Q: What chemical problem does this site on the FkbM domain-containing methyltransferase of Klosneuvirus KNV1 pose?

A: Its helices and loops mix oily and aromatic side chains with charged ones, so a binder must cover nonpolar surface without burying unpaired charges. All structures and binding outcomes here are computed, not measured.

Q: The target is MYYSQCQEDEYLNLKYFKNKQNGVYIELGALDGLLYSNTKFFEDSLNWKGILIEPHPNKFELLKQIRPNNFLFNDLVSCYTEPLKFKYFVDIHAAVSGVEDTLTHFHYTEFFHKEHNKFLPQNTIYIKPKTLTDIIKSTNITHIDFLSLDVEGHEYEVLQSWDFSIPIYLILIEILGVQPDREELCRQILLKNGYTFMEKFKHNEIYILGHLCS

The starting nanobody, numbered sequentially rather than by antibody convention, is QLQLVESGGGLVQAGGSLRLSCTASGRTEYMGWFRQGPGKEREFVASIYWPLGTTYYADSVKGRFTISRDNAKNTLYLQMNSLKSEDTAVYYCAKLTPPRLHMVLEYGLPEIVWGKGTRVTVSS

Predicted starting complex, target first:
Amino acid sequence: MYYSQCQEDEYLNLKYFKNKQNGVYIELGALDGLLYSNTKFFEDSLNWKGILIEPHPNKFELLKQIRPNNFLFNDLVSCYTEPLKFKYFVDIHAAVSGVEDTLTHFHYTEFFHKEHNKFLPQNTIYIKPKTLTDIIKSTNITHIDFLSLDVEGHEYEVLQSWDFSIPIYLILIEILGVQPDREELCRQILLKNGYTFMEKFKHNEIYILGHLCS
Amino acid sequence: QLQLVESGGGLVQAGGSLRLSCTASGRTEYMGWFRQGPGKEREFVASIYWPLGTTYYADSVKGRFTISRDNAKNTLYLQMNSLKSEDTAVYYCAKLTPPRLHMVLEYGLPEIVWGKGTRVTVSS
Repeated sequence: MYYSQCQEDEYLNLKYFKNKQNGVYIELGALDGLLYSNTKFFEDSLNWKGILIEPHPNKFELLKQIRPNNFLFNDLVSCYTEPLKFKYFVDIHAAVSGVEDTLTHFHYTEFFHKEHNKFLPQNTIYIKPKTLTDIIKSTNITHIDFLSLDVEGHEYEVLQSWDFSIPIYLILIEILGVQPDREELCRQILLKNGYTFMEKFKHNEIYILGHLCS
Repeated sequence: QLQLVESGGGLVQAGGSLRLSCTASGRTEYMGWFRQGPGKEREFVASIYWPLGTTYYADSVKGRFTISRDNAKNTLYLQMNSLKSEDTAVYYCAKLTPPRLHMVLEYGLPEIVWGKGTRVTVSS
């Protein structure tokens, strides 16, 4: 039983993890932990556990109910130290919520400023961020099988906040082509830290730490 | 294939109550009710996140209408109380797809799946 919107969990399992049991994941942008989840299949079917991070206050309350056997963080992940504006929809459009300063103009136009979406409840809150380094270290986890990184434009700042102090075998990162300079910065951080580009899968790129030829 | 079948519309006096039903034939995560009054555009009434039963309401119906679900029957309800003449409309059951940016870039905004509608008339 797979949960991903575009079969990412099925693809990762069939091609890379091949029913590996008891693995460890991180998902940034976890929402409620059910809708479009890239990790729930691994928890339910393969006994994986991990770290689920979601800044959205209403979706985090649901995440606690749905995914209680994980490390759960109601945090915004960034390299910045000062509070950031997090702009969000309360319910049905929650998946397009994000850090205001890194949303694209298209994102604003299509979701937040479009006339018929103005009636949907929206909020803006200030969140003092945490680094990915601090979050991971607080769990005492020593290795991670994969990271799912989809934070609606803030991916570069998330990667800048990670010190690569423990191995993350596979990184699944959203790359849409809409912010090519920022997207290239993400790739350069990964390459600099020992990752090899494996492939593009739908709207994501897949990177593996120290890829070994077989 | 998702199919939506509404029922329960009819004539009711102002201040009265009516319960609409919608039977869905497939899996869905977000459902809702919309309505279209005479000479007006279709407007949002209420939504429910099916897995958890969390709800949201338009301001015009808040406190008067209650959206609910029956998981066993795969049925969505709209309980309408304290009805007013301005509630006169064709009511549509709908399946809503939560958008993602990559989805919108490639396919545009997701289309709402509509039922056929059921008419509610509130007499004064």

Might it bind more poorly with E to K at position 29, Y to F at position 30 and L to I at position 52?

A: Yes, poorer binding is expected. Originally, binder Y30 hydrogen-bonds to target K59 and D91 and rests against I92, binder L52 meets target I66, and binder E29 has no stable partner. The mutant cannot be placed reliably, and no single change can be blamed.

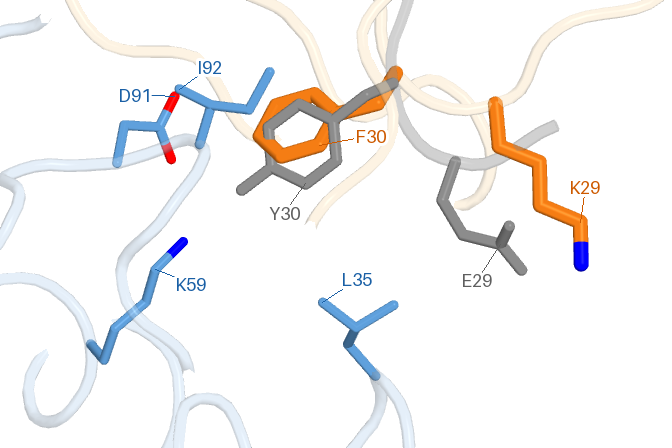
Y to F at position 30 and E to K at position 29, old side chains gray and new orange, with target L35, K59, D91 and I92 in blue. Throughout, dashed lines are the polar contacts of just the one model drawn; only those that persist from model to model count as bonds in the text.

Q: Does E to Y at position 111 make a better or worse binder?

A: A better one, as predicted, and it becomes the incumbent. The glutamate had no lasting contact. The tyrosine lies against target H93, F111 and N117 and hydrogen-bonds to E110 and N117, so a ring with a polar tip seems to suit this mixed patch. Binder E41 and F44 also gain contacts.

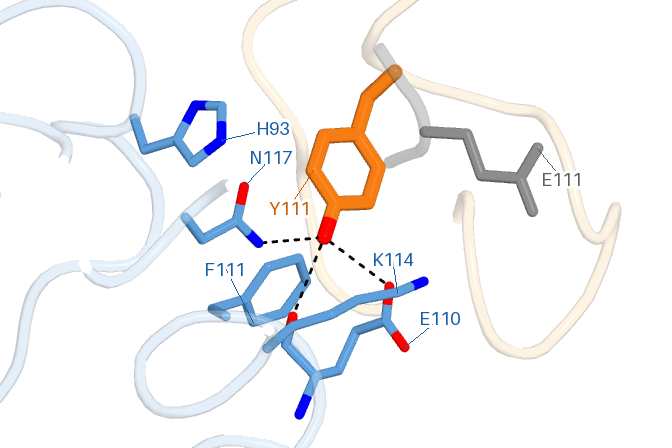
E to Y at position 111, with target H93, E110, F111 and N117.

Q: Is binding tighter or looser with Y to F at position 30, R to W at position 100 and L to Y at position 105?

A: Far looser in the prediction, with no dependable pose. Binder R100 formed salt bridges with target D150, E152 and E174, which tryptophan cannot replace. That is a plausible cost, but the binder also loses its Y30 hydroxyl and the leucine against target F106.

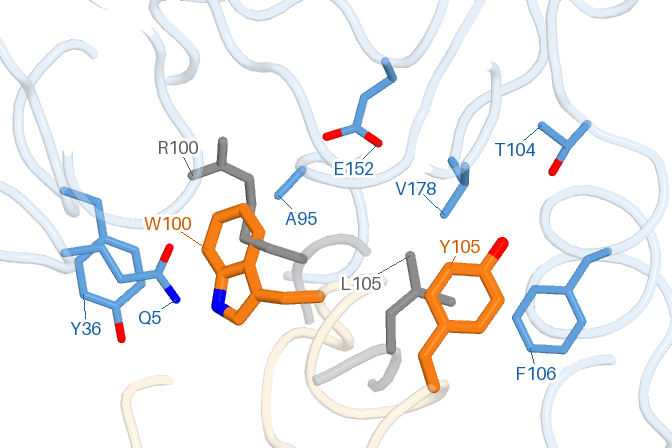
R to W at position 100 and L to Y at position 105, with target Q5, Y36, F106 and E152.

Q: Is Y to E at position 30 favourable?

A: No, it is predicted to be unfavourable. The mutant's placement is uncertain, but it trades a ring that hydrogen-bonds to target D91 for a negative charge that may repel it.

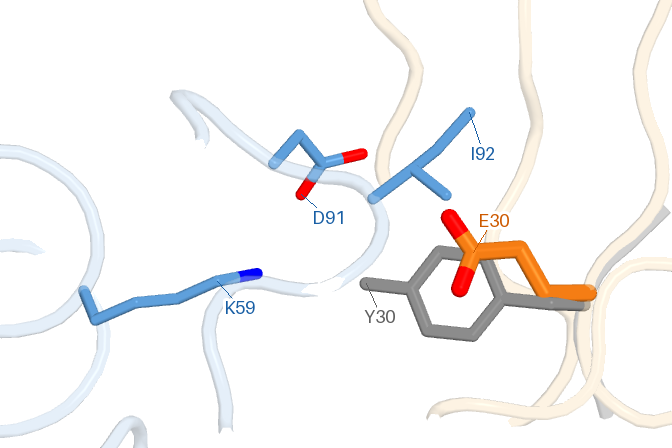
Y to E at position 30, with target K59, D91 and I92.

Q: Might binding suffer with Y to L at position 30, L to F at position 96 and P to L at position 99?

A: Yes, much poorer binding is expected. Binder L96 sat against target I92, and binder P99 against target H93, V96 and F111. Larger residues may crowd these spots, while leucine cannot make Y30's hydrogen bonds. No trustworthy pose is available to test either idea.

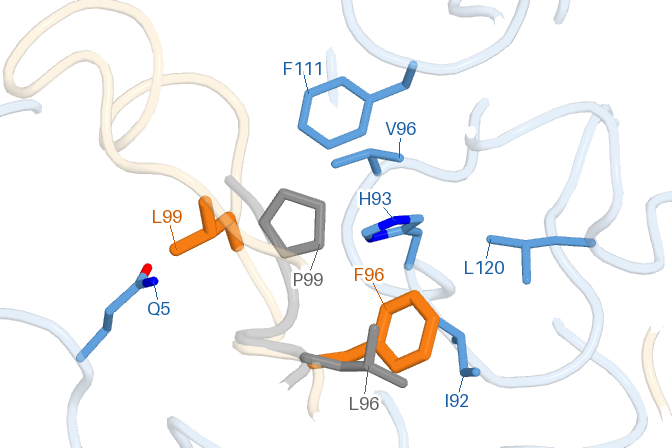
P to L at position 99 and L to F at position 96, with target I92, H93, V96 and F111.

Q: Is the binder better or worse with Y to H at position 111?

A: Worse, by prediction, and its position is unresolved. The shorter histidine probably cannot reproduce tyrosine's hydrogen bonds to target E110 and N117 while also covering H93 and F111.

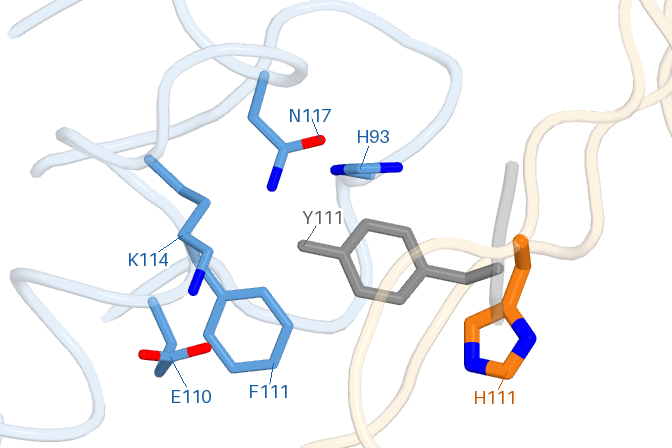
Y to H at position 111, with target H93, E110, F111 and N117.

Q: Relative to the incumbent, does P to V at position 51 bind more tightly or loosely?

A: More tightly, as modelled, so valine stays. Both residues only graze target L34, and the local contacts do not explain the gain. Elsewhere, binder R42 now reaches target H116.

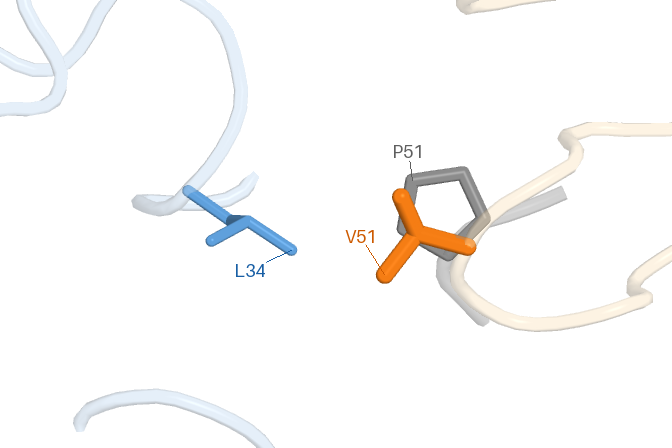
P to V at position 51, with target L34.

Q: On this new incumbent, is Y to E at position 30 favourable?

A: No, the prediction is again unfavourable. Glutamate still touches target I92, but loses the hydrogen bonds to K59 and D91 and sits near D91's like charge, suggesting repulsion. Binder H102 and M103 also lose their contacts with target Q5.

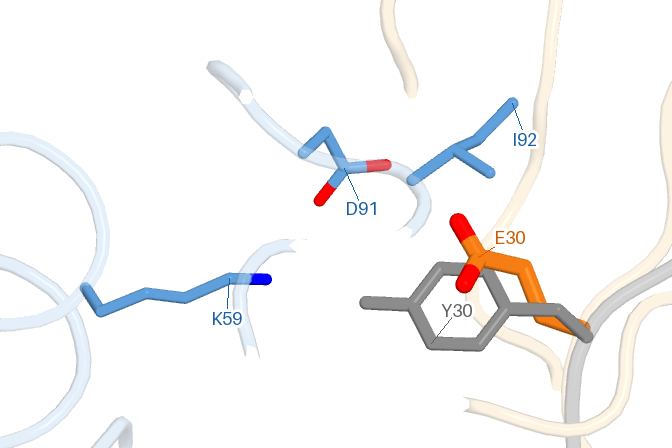
Y to E at position 30, beside target K59, D91 and I92.

Q: Might P to S at position 99 weaken binding?

A: Yes, weaker binding is expected. Serine keeps target F111 and adds a backbone hydrogen bond to H93, but gives up proline's packing against H93 and V96. Other contacts shift both ways. Proline's nonpolar, rigid ring appears to be worth more than the new bond.

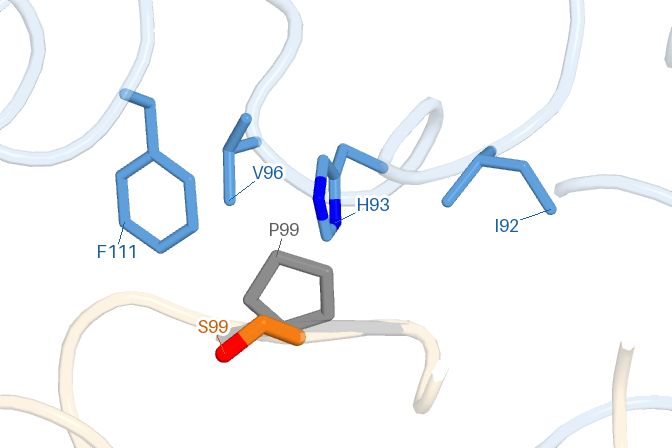
P to S at position 99, with target H93, V96 and F111.

Q: Does Y to I at position 30 give a better or worse binder?

A: A far worse one is predicted, without a credible pose. Isoleucine's side chain cannot hydrogen-bond to target K59 or D91, so oily bulk alone seems insufficient here.

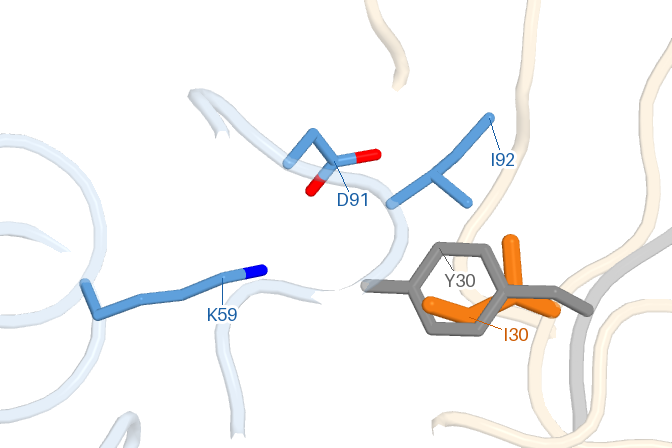
Y to I at position 30, with target K59, D91 and I92.

Q: Does Y to F at position 49 tighten or loosen binding?

A: It loosens the computed binding. Tyrosine only brushed target D32, L34 and L35, whereas phenylalanine settles against both leucines. That does not explain the decline, although the hydroxyl is gone and binder R42 loses target H116.

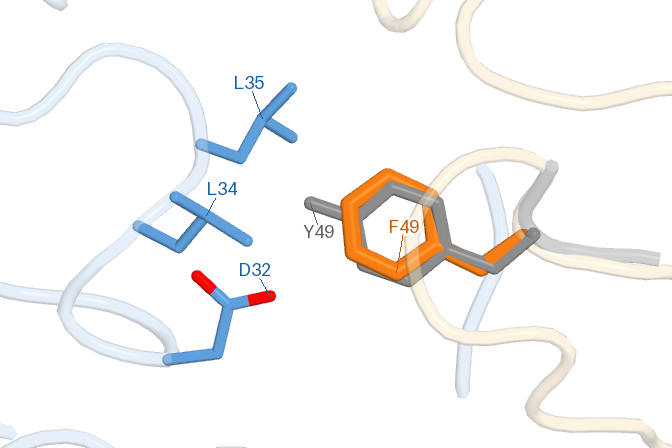
Y to F at position 49, with target D32, L34 and L35.

Q: Is it favourable to combine L to G at position 96, L to F at position 101 and E to Y at position 106?

A: No, it is predicted to be strongly unfavourable, with no clear placement. Glycine removes the side chain against target I92, and phenylalanine may fit poorly where leucine lay among target F106, F111 and L176. Binder E106 only skimmed target H203. These effects cannot be separated.

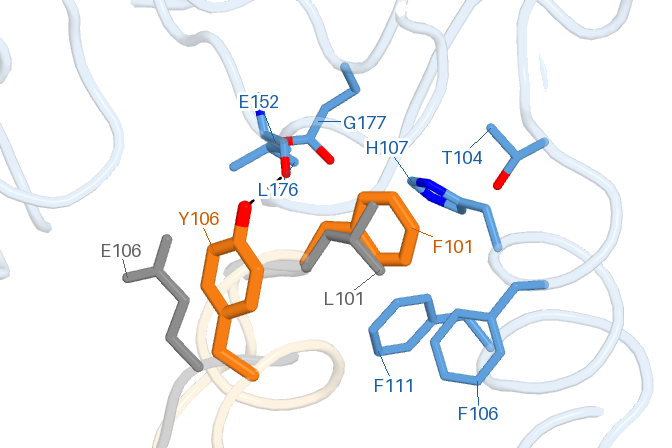
L to F at position 101 and E to Y at position 106, with target F106, H107, F111 and L176.

Q: Might binding be poorer with S to I at position 47, Y to L at position 49 and H to N at position 102?

A: Yes, that is expected. Binder N102 keeps histidine's partners, target Q5 and H203, and adds a hydrogen bond to E174. However, position 47 loses target I92, position 49 loses its light contacts, and binder Y30 and E41 lose their bonds to target K59 and K118. The losses may outweigh the gains.

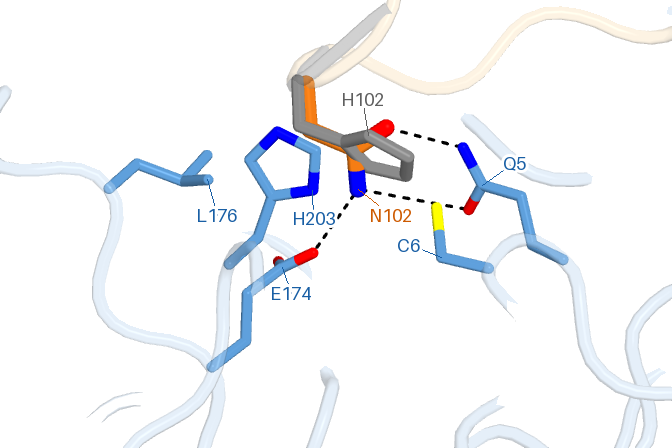
H to N at position 102, with target Q5, E174 and H203.

Q: Is the mutant with Y to I at position 56 better or worse?

A: Neither; predicted binding is comparable, and the incumbent stays. Both side chains lie against target V90, D91 and P121, suggesting that this patch does not need a ring.

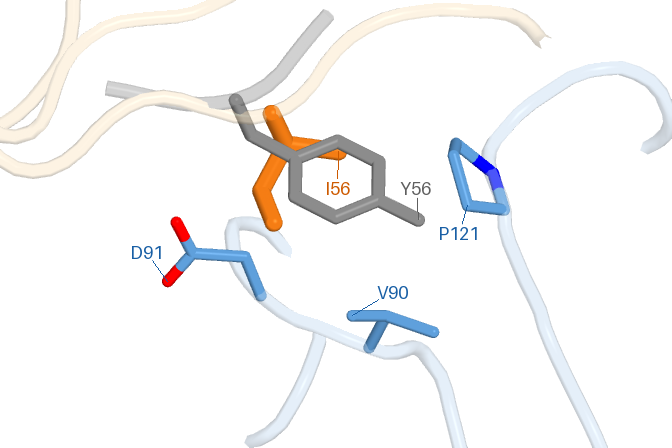
Y to I at position 56, with target V90, D91 and P121.

Q: Is binding tighter or looser with L to I at position 105?

A: Neither; modelled affinity roughly matches the incumbent's, so leucine remains. Isoleucine keeps target F106 but lets go of L176. Binder H102 picks up that contact, perhaps compensating.

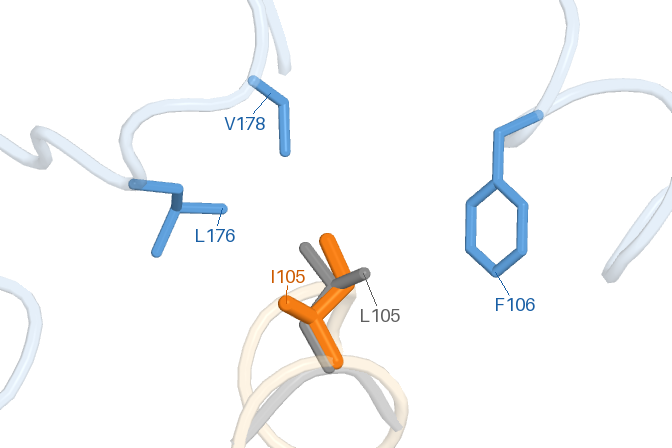
L to I at position 105, with target F106, L176 and V178.

Q: Are Y to E at position 30, T to I at position 97 and L to I at position 109 favourable together?

A: Yes, favourable in the prediction, and all three are kept. Binder E30 lacks tyrosine's hydrogen bonds, but lies against target D91 and I92 and bonds to I92's backbone. Position 97 trades a faint contact with target Y36 for faint ones with I92 and H93, while position 109 has no regular partner before or after. Glutamate alone did worse, so its companions may help it sit differently.

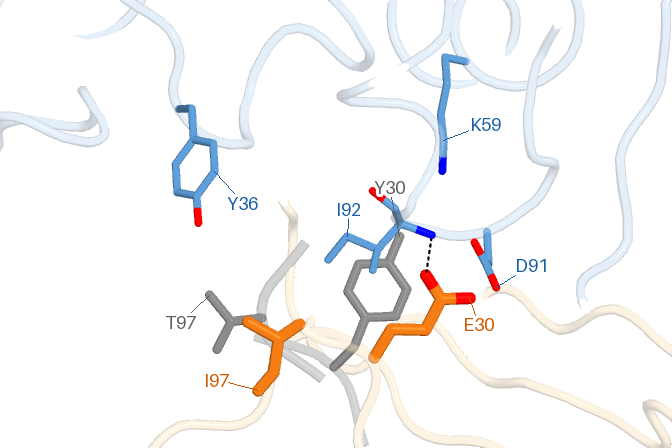
Y to E at position 30 and T to I at position 97, with target Y36, K59, D91 and I92.

Q: Do W to E at position 50, Y to L at position 56 and R to K at position 100 make a better or worse binder?

A: A better one is predicted, and it becomes the incumbent. In the previous incumbent, arginine's salt bridge was to target D150 alone. Lysine pairs with D150 and E174, though it loses a hydrogen bond to target Q5. Binder L56 keeps target V90 and P121, and neither residue at position 50 makes a persistent contact. The credit belongs to the combination.

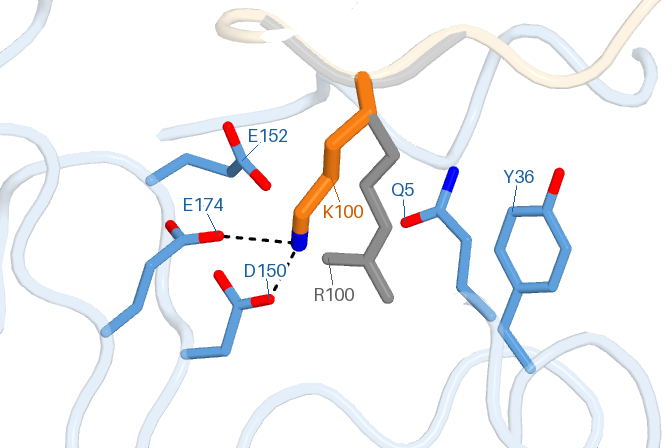
R to K at position 100, with target Q5, D150, E152 and E174.

Q: Which design is best overall?

A: This incumbent, predicted to bind far better than the start, though confidence in its interface is only moderate. Its sequence is QLQLVESGGGLVQAGGSLRLSCTASGRTEEMGWFRQGPGKEREFVASIYEVLGTTLYADSVKGRFTISRDNAKNTLYLQMNSLKSEDTAVYYCAKLIPPKLHMVLEYGIPYIVWGKGTRVTVSS

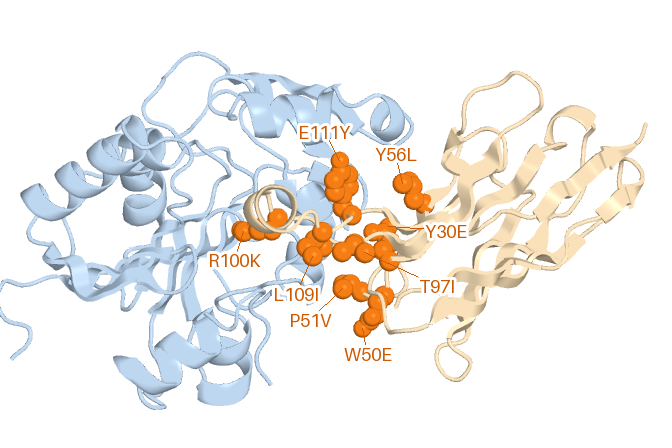
The final complex, with the target pale blue, the binder pale orange and side chains that differ from the start as orange spheres.

Q: What does this target want from a binder?

A: The predictions favour a positive charge at binder position 100, facing target D150 and E174, within a largely nonpolar loop. Binder L96, P98, P99, L101, V104 and L105 cover a surface that includes target Y36, H93, F106, F111 and L176. Single changes support tyrosine at binder positions 111 and 49, proline at 99 and valine at 51. Position 56 accepts aromatic or aliphatic bulk, and 105 takes leucine or isoleucine.

Position 30 appears to need a hydrogen-bonding side chain: tyrosine, or glutamate when accompanied by binder I97 and I109. The predictions disfavour isoleucine there, or glutamate introduced alone. They also argue against large aromatics at binder positions 96, 100 and 101, though that evidence comes only from combined changes.